Side-chain swaps in a minibinder against a Maritalea MmcQ/YjbR protein

The target is an MmcQ/YjbR family DNA-binding protein from Maritalea.

Target sequence: MLSREEFEAYCFALPHTTHVVQWGNASVFKIGGKIFAIYSRWDTEDKDIISFKASDDSFRILPEQTGIAPAKYLARAKWVQVNEDAGWSAEDFHAYIENAYKIVFAKLPKKVKDTL

Starting binder sequence: GKELEREIERAMDRFIEDEFDKEISKEEIEKRALKMFKKVYKKHPSEGAYKEIKKAAKKFVKKVFDSSNYYVNSFISRLEKALNQ

Co-folded model of the target and the binder:
């Protein structure tokens, strides 16, 4: 499981990201004004979770793994959440967070993309 | 009852889904949350609904906005005022 500091360091290193702490202490990262990744404790099990925008395939497949579920509040938008029980490496988190960034970036209006 | 609890839960989930990705202040989110709870109350106004909505709102605020007792009590006080209008 990434720490909050490791999560933030990785997300800050992606191009043109912005950051807010919102919704009770969630660490929220955005590209072009749209969220792509969140570090929070929204799970009822009182565990740290990392939530991210998933591809259609990942949203269907990933929740079959232990420690991975459709993201609370964001399932309709095809987000997943991952806790420590998934046993993911830092590289696993980085790959899926980067993919979330790319998915959200690709869907930004052209006007917004041109300003980044 | 259980139907009211489900309606409150559905309203809270829809609220978060609608507001989460918006560029608005915490104060504006709070105002919109109060309006959401008031709408649910007005559909089924009763002493039971009043109590259930306050209970749900307390959990909501602790989890989503802020867990401090001062903040929670302030929000609930604002909610009580809104529900009595």

Every interface here is a computed model, and every effect on binding is predicted from those models, not measured.

The first variant, I24L+I29L+S67R, greatly improves predicted binding and becomes the working design. The binder's Leu24 still only grazes target Gln22, and its Leu29 still rests on target Trp23. Arg67, in a binder loop, reaches target Glu45 where serine had no steady partner. Binder Ile16 also gains contact with target Trp23 and Leu74, and the backbone of binder Phe20 hydrogen-bonds to that tryptophan. No single swap can take the credit.

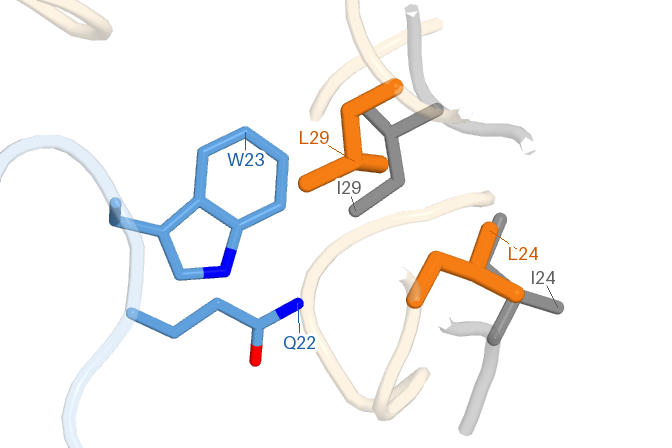
I29L and I24L beside target Gln22 and Trp23, with old side chains in gray, new ones in orange and target residues in blue. Each close-up shows one of several predicted models, with close polar atoms joined by dashes; only those that persist from model to model count as bonds in the text.

With F15Y+I16L+L24M, predicted binding is sharply reduced. In the working design's first helix, Phe15 lies against target Trp23, and Ile16 fits among target Trp23, Trp42, Tyr73 and Leu74. The variant cannot be placed reliably on the target, so a disturbed fit in this hydrophobic patch is only a guess.

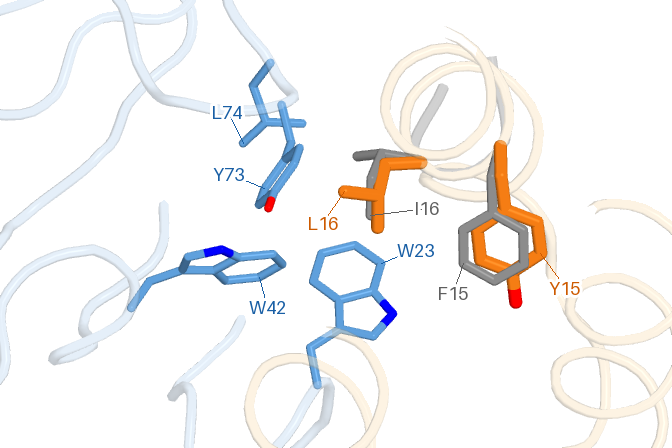
I16L and F15Y with target Trp23, Trp42, Tyr73 and Leu74.

K63D, in the binder's third helix, improves predicted binding by a wide margin and is carried forward. The lysine already touched target Trp42 and hydrogen-bonded to the backbone there and at target Asp43. Aspartate stays engaged with both and adds packing and a hydrogen bond with target Tyr73, while binder Lys59 forms a salt bridge to target Asp43. The short hydrogen-bond acceptor apparently fits well enough to offset having another acid nearby.

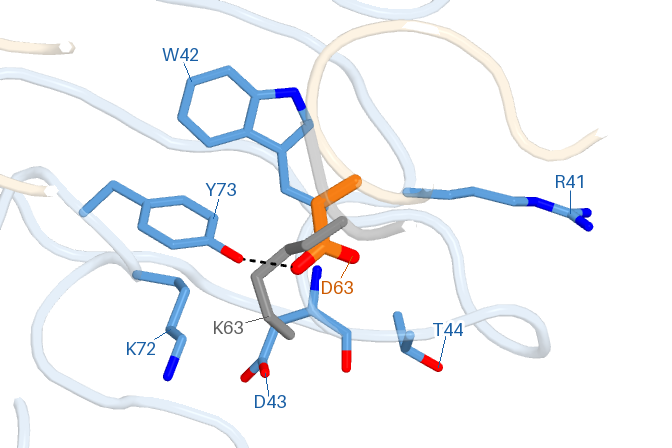
K63D among target Trp42, Asp43, Lys72 and Tyr73.

F20W+L29W+R67H leaves predicted binding much reduced. Binder Trp20 keeps most of the phenylalanine's hydrophobic neighbours but loses target Trp79 and the backbone hydrogen bond to target Trp23. Binder Trp29 still meets target Trp23, but binder Phe15 and Glu19 come away from it, which suggests crowding by the larger rings. Binder His67 also lacks the arginine's hydrogen bonds to the backbone of target Arg41 and Thr44.

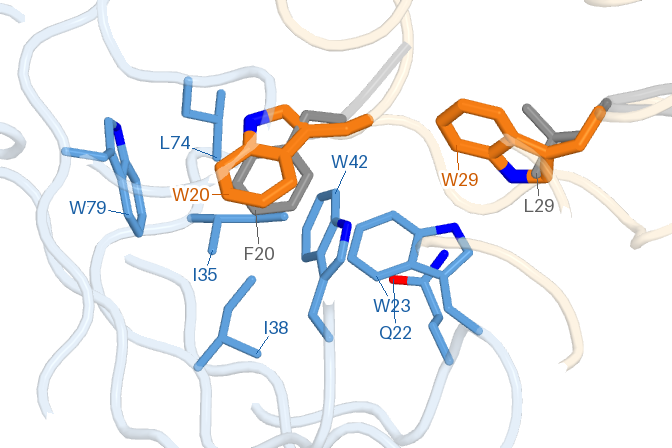
F20W and L29W with target Trp23, Ile35, Ile38, Trp42, Leu74 and Trp79.

After K59Y, predicted binding is essentially unchanged, and the working design keeps its lysine. The tyrosine gives up the salt bridge to target Asp43 and only brushes target Tyr73, while binder Asp63 pairs with target Lys72. Either the old bridge matters little or the new one compensates.

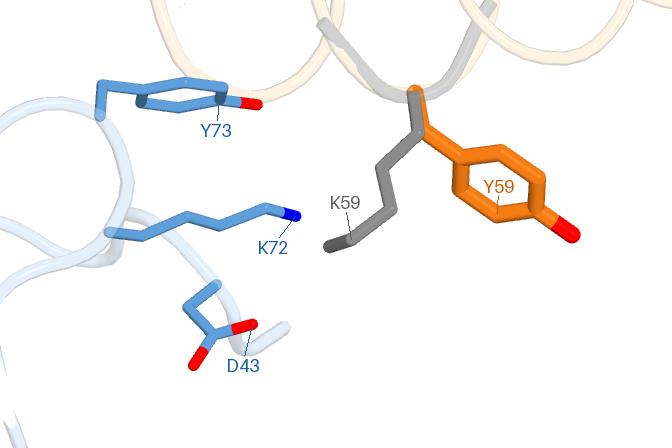
K59Y near target Asp43, Lys72 and Tyr73.

R14W+I16V+F20I reduces predicted binding. Binder Trp14 makes a new contact with target Arg76, but the other swaps shrink side chains in the hydrophobic patch. Binder Val16 no longer reaches target Trp42 or Leu74, and binder Ile20 loses target Ile38, Leu74 and Trp79. The gain at the rim probably cannot repay the looser centre.

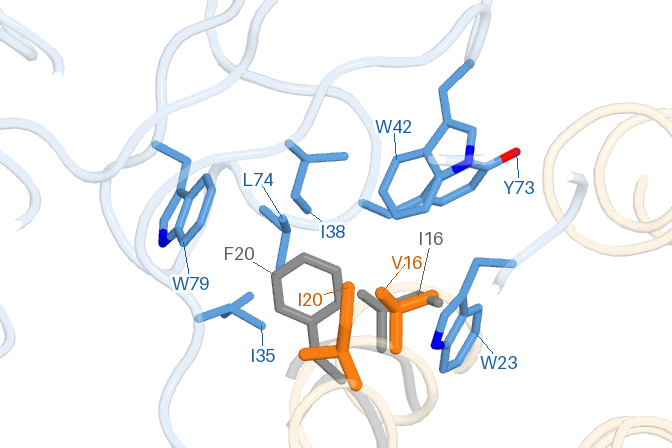
F20I and I16V with target Trp23, Ile38, Trp42, Leu74 and Trp79.

L24I+D63K+R67S restores three starting residues, and predicted binding is greatly reduced. The swaps remove the aspartate that bonded to target Tyr73 and the arginine that bonded to the target backbone at Arg41 and Thr44. No dependable model of the complex emerges, though the earlier gain from K63D alone makes its reversal a likely contributor.

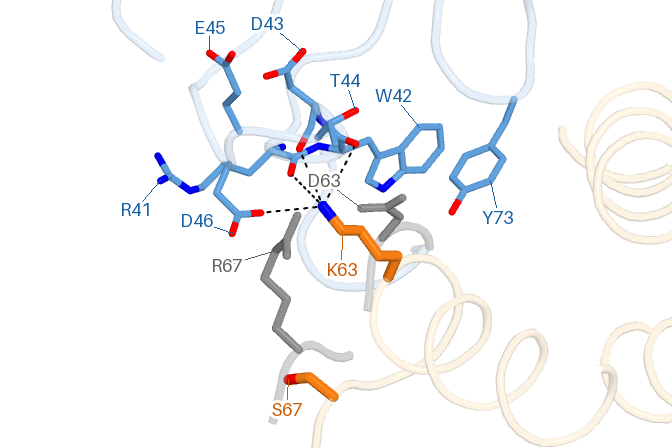
D63K and R67S beside target Arg41 through Asp46 and Tyr73.

The single swap E17Y strongly reduces predicted binding. The glutamate, in the binder's first helix, merely skimmed target Arg76 and Ala77, whereas tyrosine presses against target Ile35, Leu74, Ala77 and Trp79. Much of that surface already serves binder Phe20, which now loses its hydrogen bond to target Trp23 and, along with binder Ile16, its contact with target Trp42. The new ring seems to unseat better interactions than it makes.

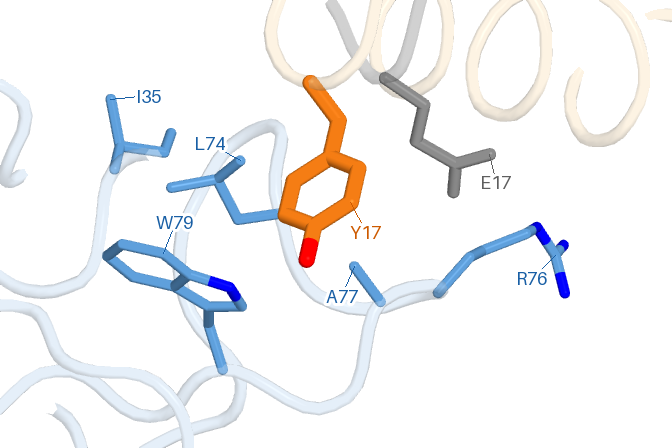
E17Y with target Ile35, Leu74, Arg76, Ala77 and Trp79.

With K59D, predicted binding is heavily reduced. The salt bridge to target Asp43 goes, the aspartate finds no steady partner, and the binder shifts. Binder Phe20 leaves target Ile38, and binder Asp63 loses its hydrogen bonds with target Trp42 and Asp43. Since tyrosine was tolerated here, repulsion from the nearby acids is a likelier cause than the missing bridge.

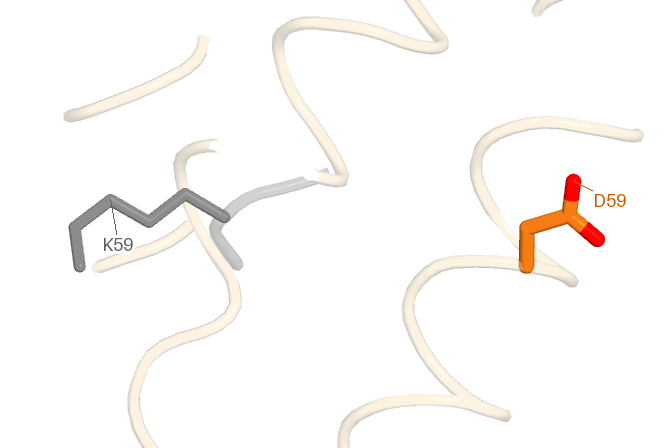
K59D, with the old binder superimposed on the new pose.

D63N reduces predicted binding. Asparagine is about the size of aspartate and keeps the hydrogen bonds with target Trp42, Asp43 and Tyr73, but it no longer packs against the tryptophan. Removing the charge beside target Asp43 might have been expected to help, so the contacts explain this result only partly.

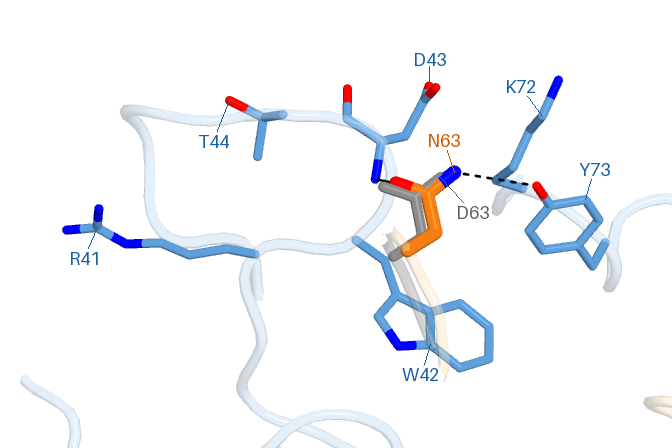
D63N with target Trp42, Asp43, Lys72 and Tyr73.

At the same position, D63F gives reduced predicted binding. The ring spreads over target Asp43, Thr44, Lys72 and Tyr73 but cannot make the aspartate's side-chain hydrogen bonds. Binder Lys59 also loses its salt bridge, and binder Phe20 parts from target Trp42. This site appears to value a particular polar fit over bulk.

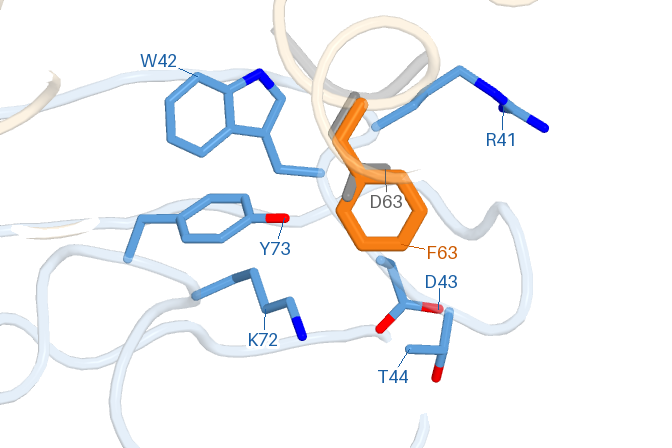
D63F beside target Asp43, Thr44, Lys72 and Tyr73.

For D21Y+K22N+K62Q, predicted binding is greatly reduced. Asp21, in the loop after the binder's first helix, formed a salt bridge with target Lys34 and a hydrogen bond to the backbone of target Ile35. Tyrosine loses both and lies on target Gly33. Binder Asn22 drops a backbone bond to target Gln22, and binder Gln62 a faint contact with target Glu45. Binder Phe20 slips off target Leu74 and Trp79, suggesting that the loop's polar contacts help seat its ring.

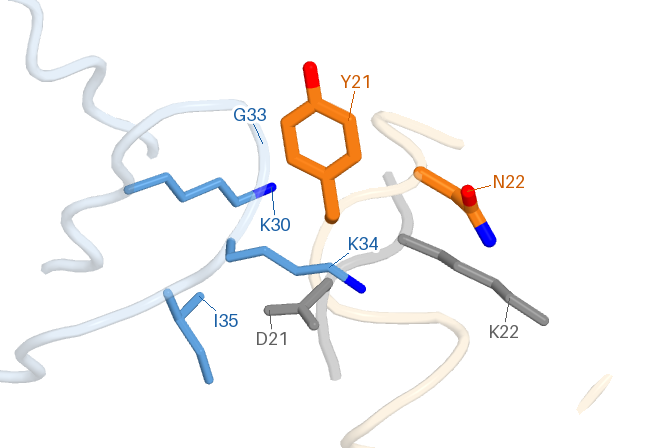
D21Y and K22N with target Lys30, Gly33, Lys34 and Ile35.

E19N+R32K+F65L improves predicted binding, and all three swaps enter the working design. Like the residues they replace, binder Asn19 rests on target Trp23, binder Lys32 has no lasting target contact, and binder Leu65 hardly meets target Gly24. Binder Leu24 gains a backbone hydrogen bond to target Gln22, while the salt bridge from binder Lys59 disappears. These small changes do not clearly explain the gain.

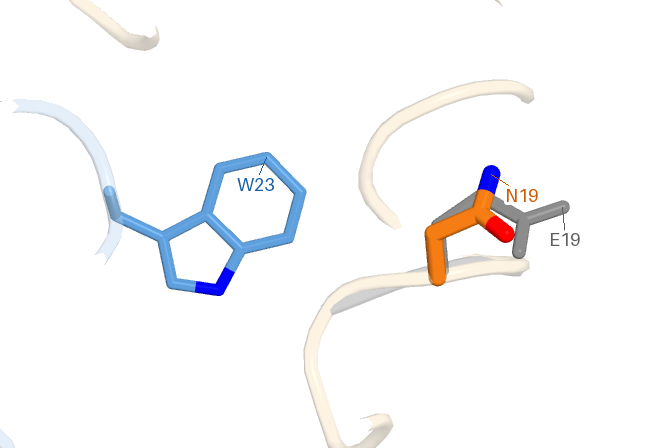
E19N beside target Trp23.

With I16L+D63K+V64I, predicted binding is much reduced. Binder Ile64 keeps the valine's contacts, but binder Leu16 misses target Trp42 and Leu74, so side-chain shape may matter even at equal size. Binder Lys63 gains a salt bridge to target Asp46 but loses target Tyr73, and binder Arg67 lets go of the target backbone. This agrees with the earlier preference for aspartate at 63.

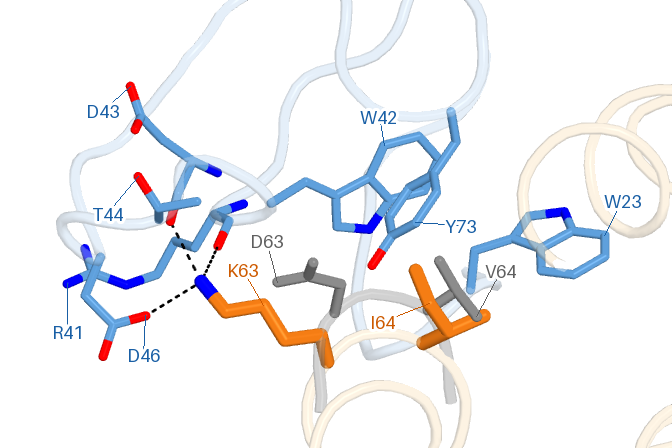
D63K and V64I with target Trp23, Trp42, Asp46 and Tyr73.

I16F+F20L+L29M sharply reduces predicted binding. Binder Phe16 and Met29 retain their predecessors' partners, but binder Leu20 holds only target Ile35 and Leu74, losing target Trp23, Ile38, Trp42 and Trp79. An underfilled pocket is the simplest reading, although the other swaps may contribute.

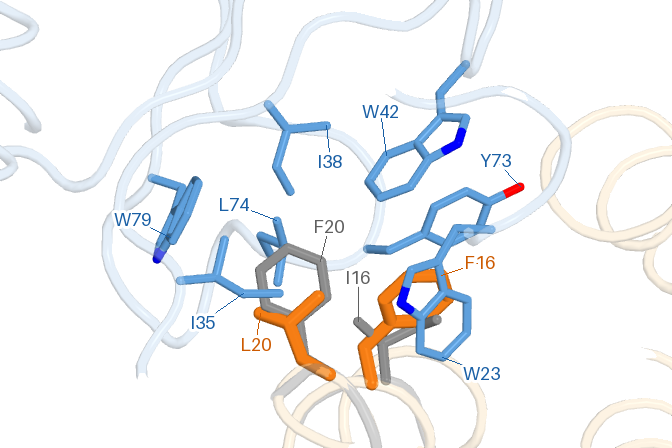
F20L and I16F among target Trp23, Ile35, Ile38, Trp42, Tyr73, Leu74 and Trp79.

V64A, in the binder's third helix, reduces predicted binding. Alanine keeps the backbone-to-backbone hydrogen bond with target Gly24 and still touches target Trp23, but falls short of target Trp42 and Tyr73. Binder Phe20 loses target Trp42 too, so the valine's methyl groups probably help hold this cluster together.

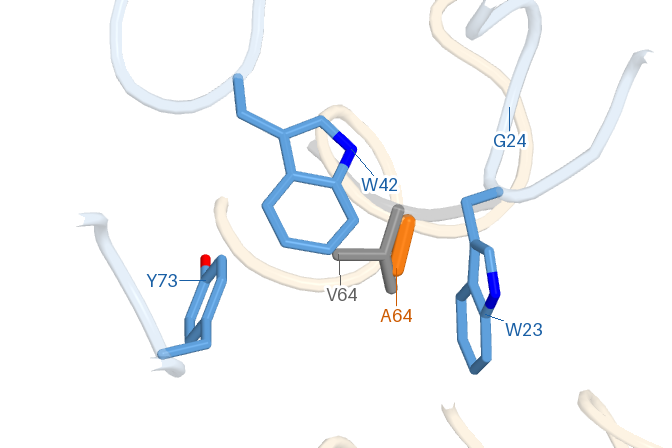
V64A with target Trp23, Gly24, Trp42 and Tyr73.

In D13M+E23T+K59F, predicted binding is strongly reduced. Binder Thr23 offers target Lys30 a hydrogen bond in place of a salt bridge. Binder Met13 has less contact with target Tyr73 than the aspartate had, and binder Phe59, like the lysine, only skims it. Binder Phe20 loses target Ile38 and its bond to target Trp23, perhaps because its loop is less firmly held.

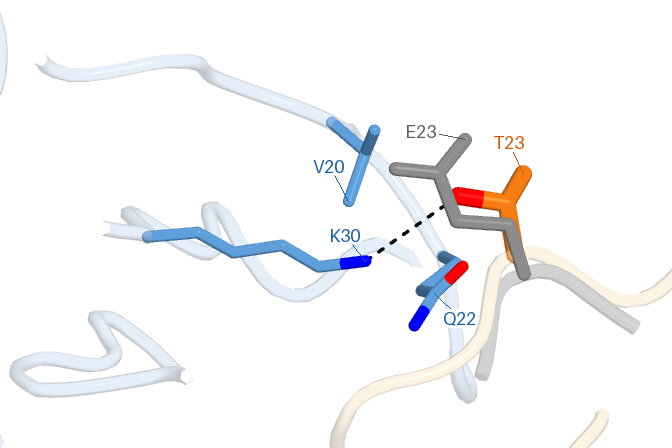
E23T near target Val20, Gln22 and Lys30.

R67S leaves predicted binding about unchanged, and the arginine stays in the working design. Serine loses the salt bridge to target Glu45 and the hydrogen bonds to the backbone of target Arg41 and Thr44. These seem to add little in this design, possibly because fixing a flexible arginine and stripping its water costs about what the bonds return.

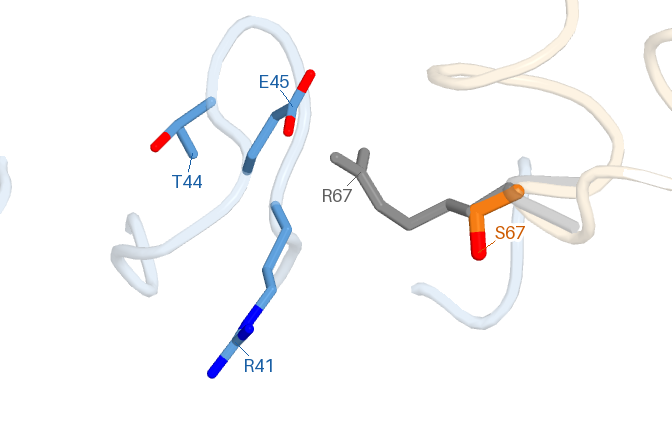
R67S with target Arg41, Thr44 and Glu45.

N19V+F20A+K58R greatly reduces predicted binding. Binder Val19 still meets target Trp23, and binder position 58 remains off the interface. Binder Ala20, however, keeps only target Ile35, and binder Phe15 and Ile16 both come away from target Trp23. Loss of the ring is the likeliest cause.

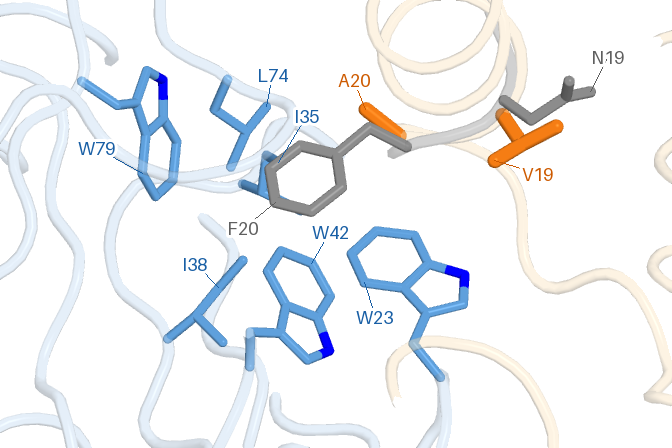
F20A and N19V with target Trp23, Ile35, Ile38, Trp42, Leu74 and Trp79.

The best design overall carries E19N+I24L+I29L+R32K+K63D+F65L+S67R. Its predicted binding is greatly improved over the start, and its interface is modelled with confidence.

Final binder sequence: GKELEREIERAMDRFIEDNFDKELSKEELEKKALKMFKKVYKKHPSEGAYKEIKKAAKKFVKDVLDRSNYYVNSFISRLEKALNQ

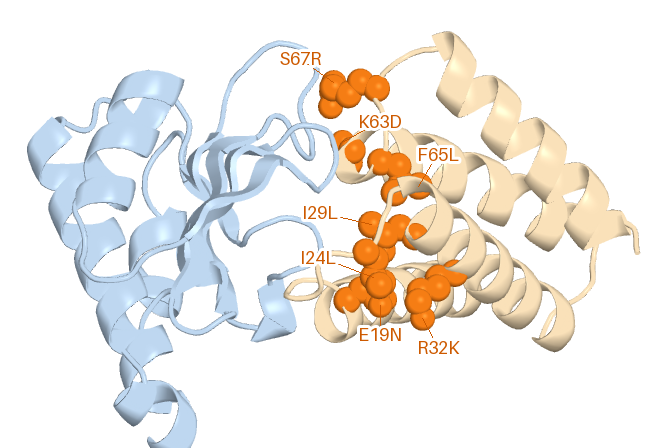
The final complex, with the target in pale blue, the binder in pale orange and side chains that differ from the start as orange spheres.

The predictions favor a binder that closely fits the target's hydrophobic patch of Trp23, Ile35, Ile38, Trp42, Tyr73, Leu74 and Trp79. On the binder, that means phenylalanine at 20, supported by the beta-branched Ile16 and Val64, with Phe15 and Leu29 against target Trp23. Every variant that replaced binder Phe20 or Ile16 fared worse, though always with other swaps present.

Around that centre, they favor well-placed acids. The clearest case is binder Asp63, which bonds to target Tyr73 and the backbone of target Asp43 and outperforms lysine, asparagine and phenylalanine. Binder Asp21 and Glu23 pair with target Lys34 and Lys30, though the evidence for them comes from combined swaps. Binder position 67 accepts arginine or serine, and 59 accepts lysine or tyrosine. The predictions argue against aspartate at binder position 59, tyrosine at 17, alanine at 64, and new contacts that come at the cost of Phe20's fit in its pocket.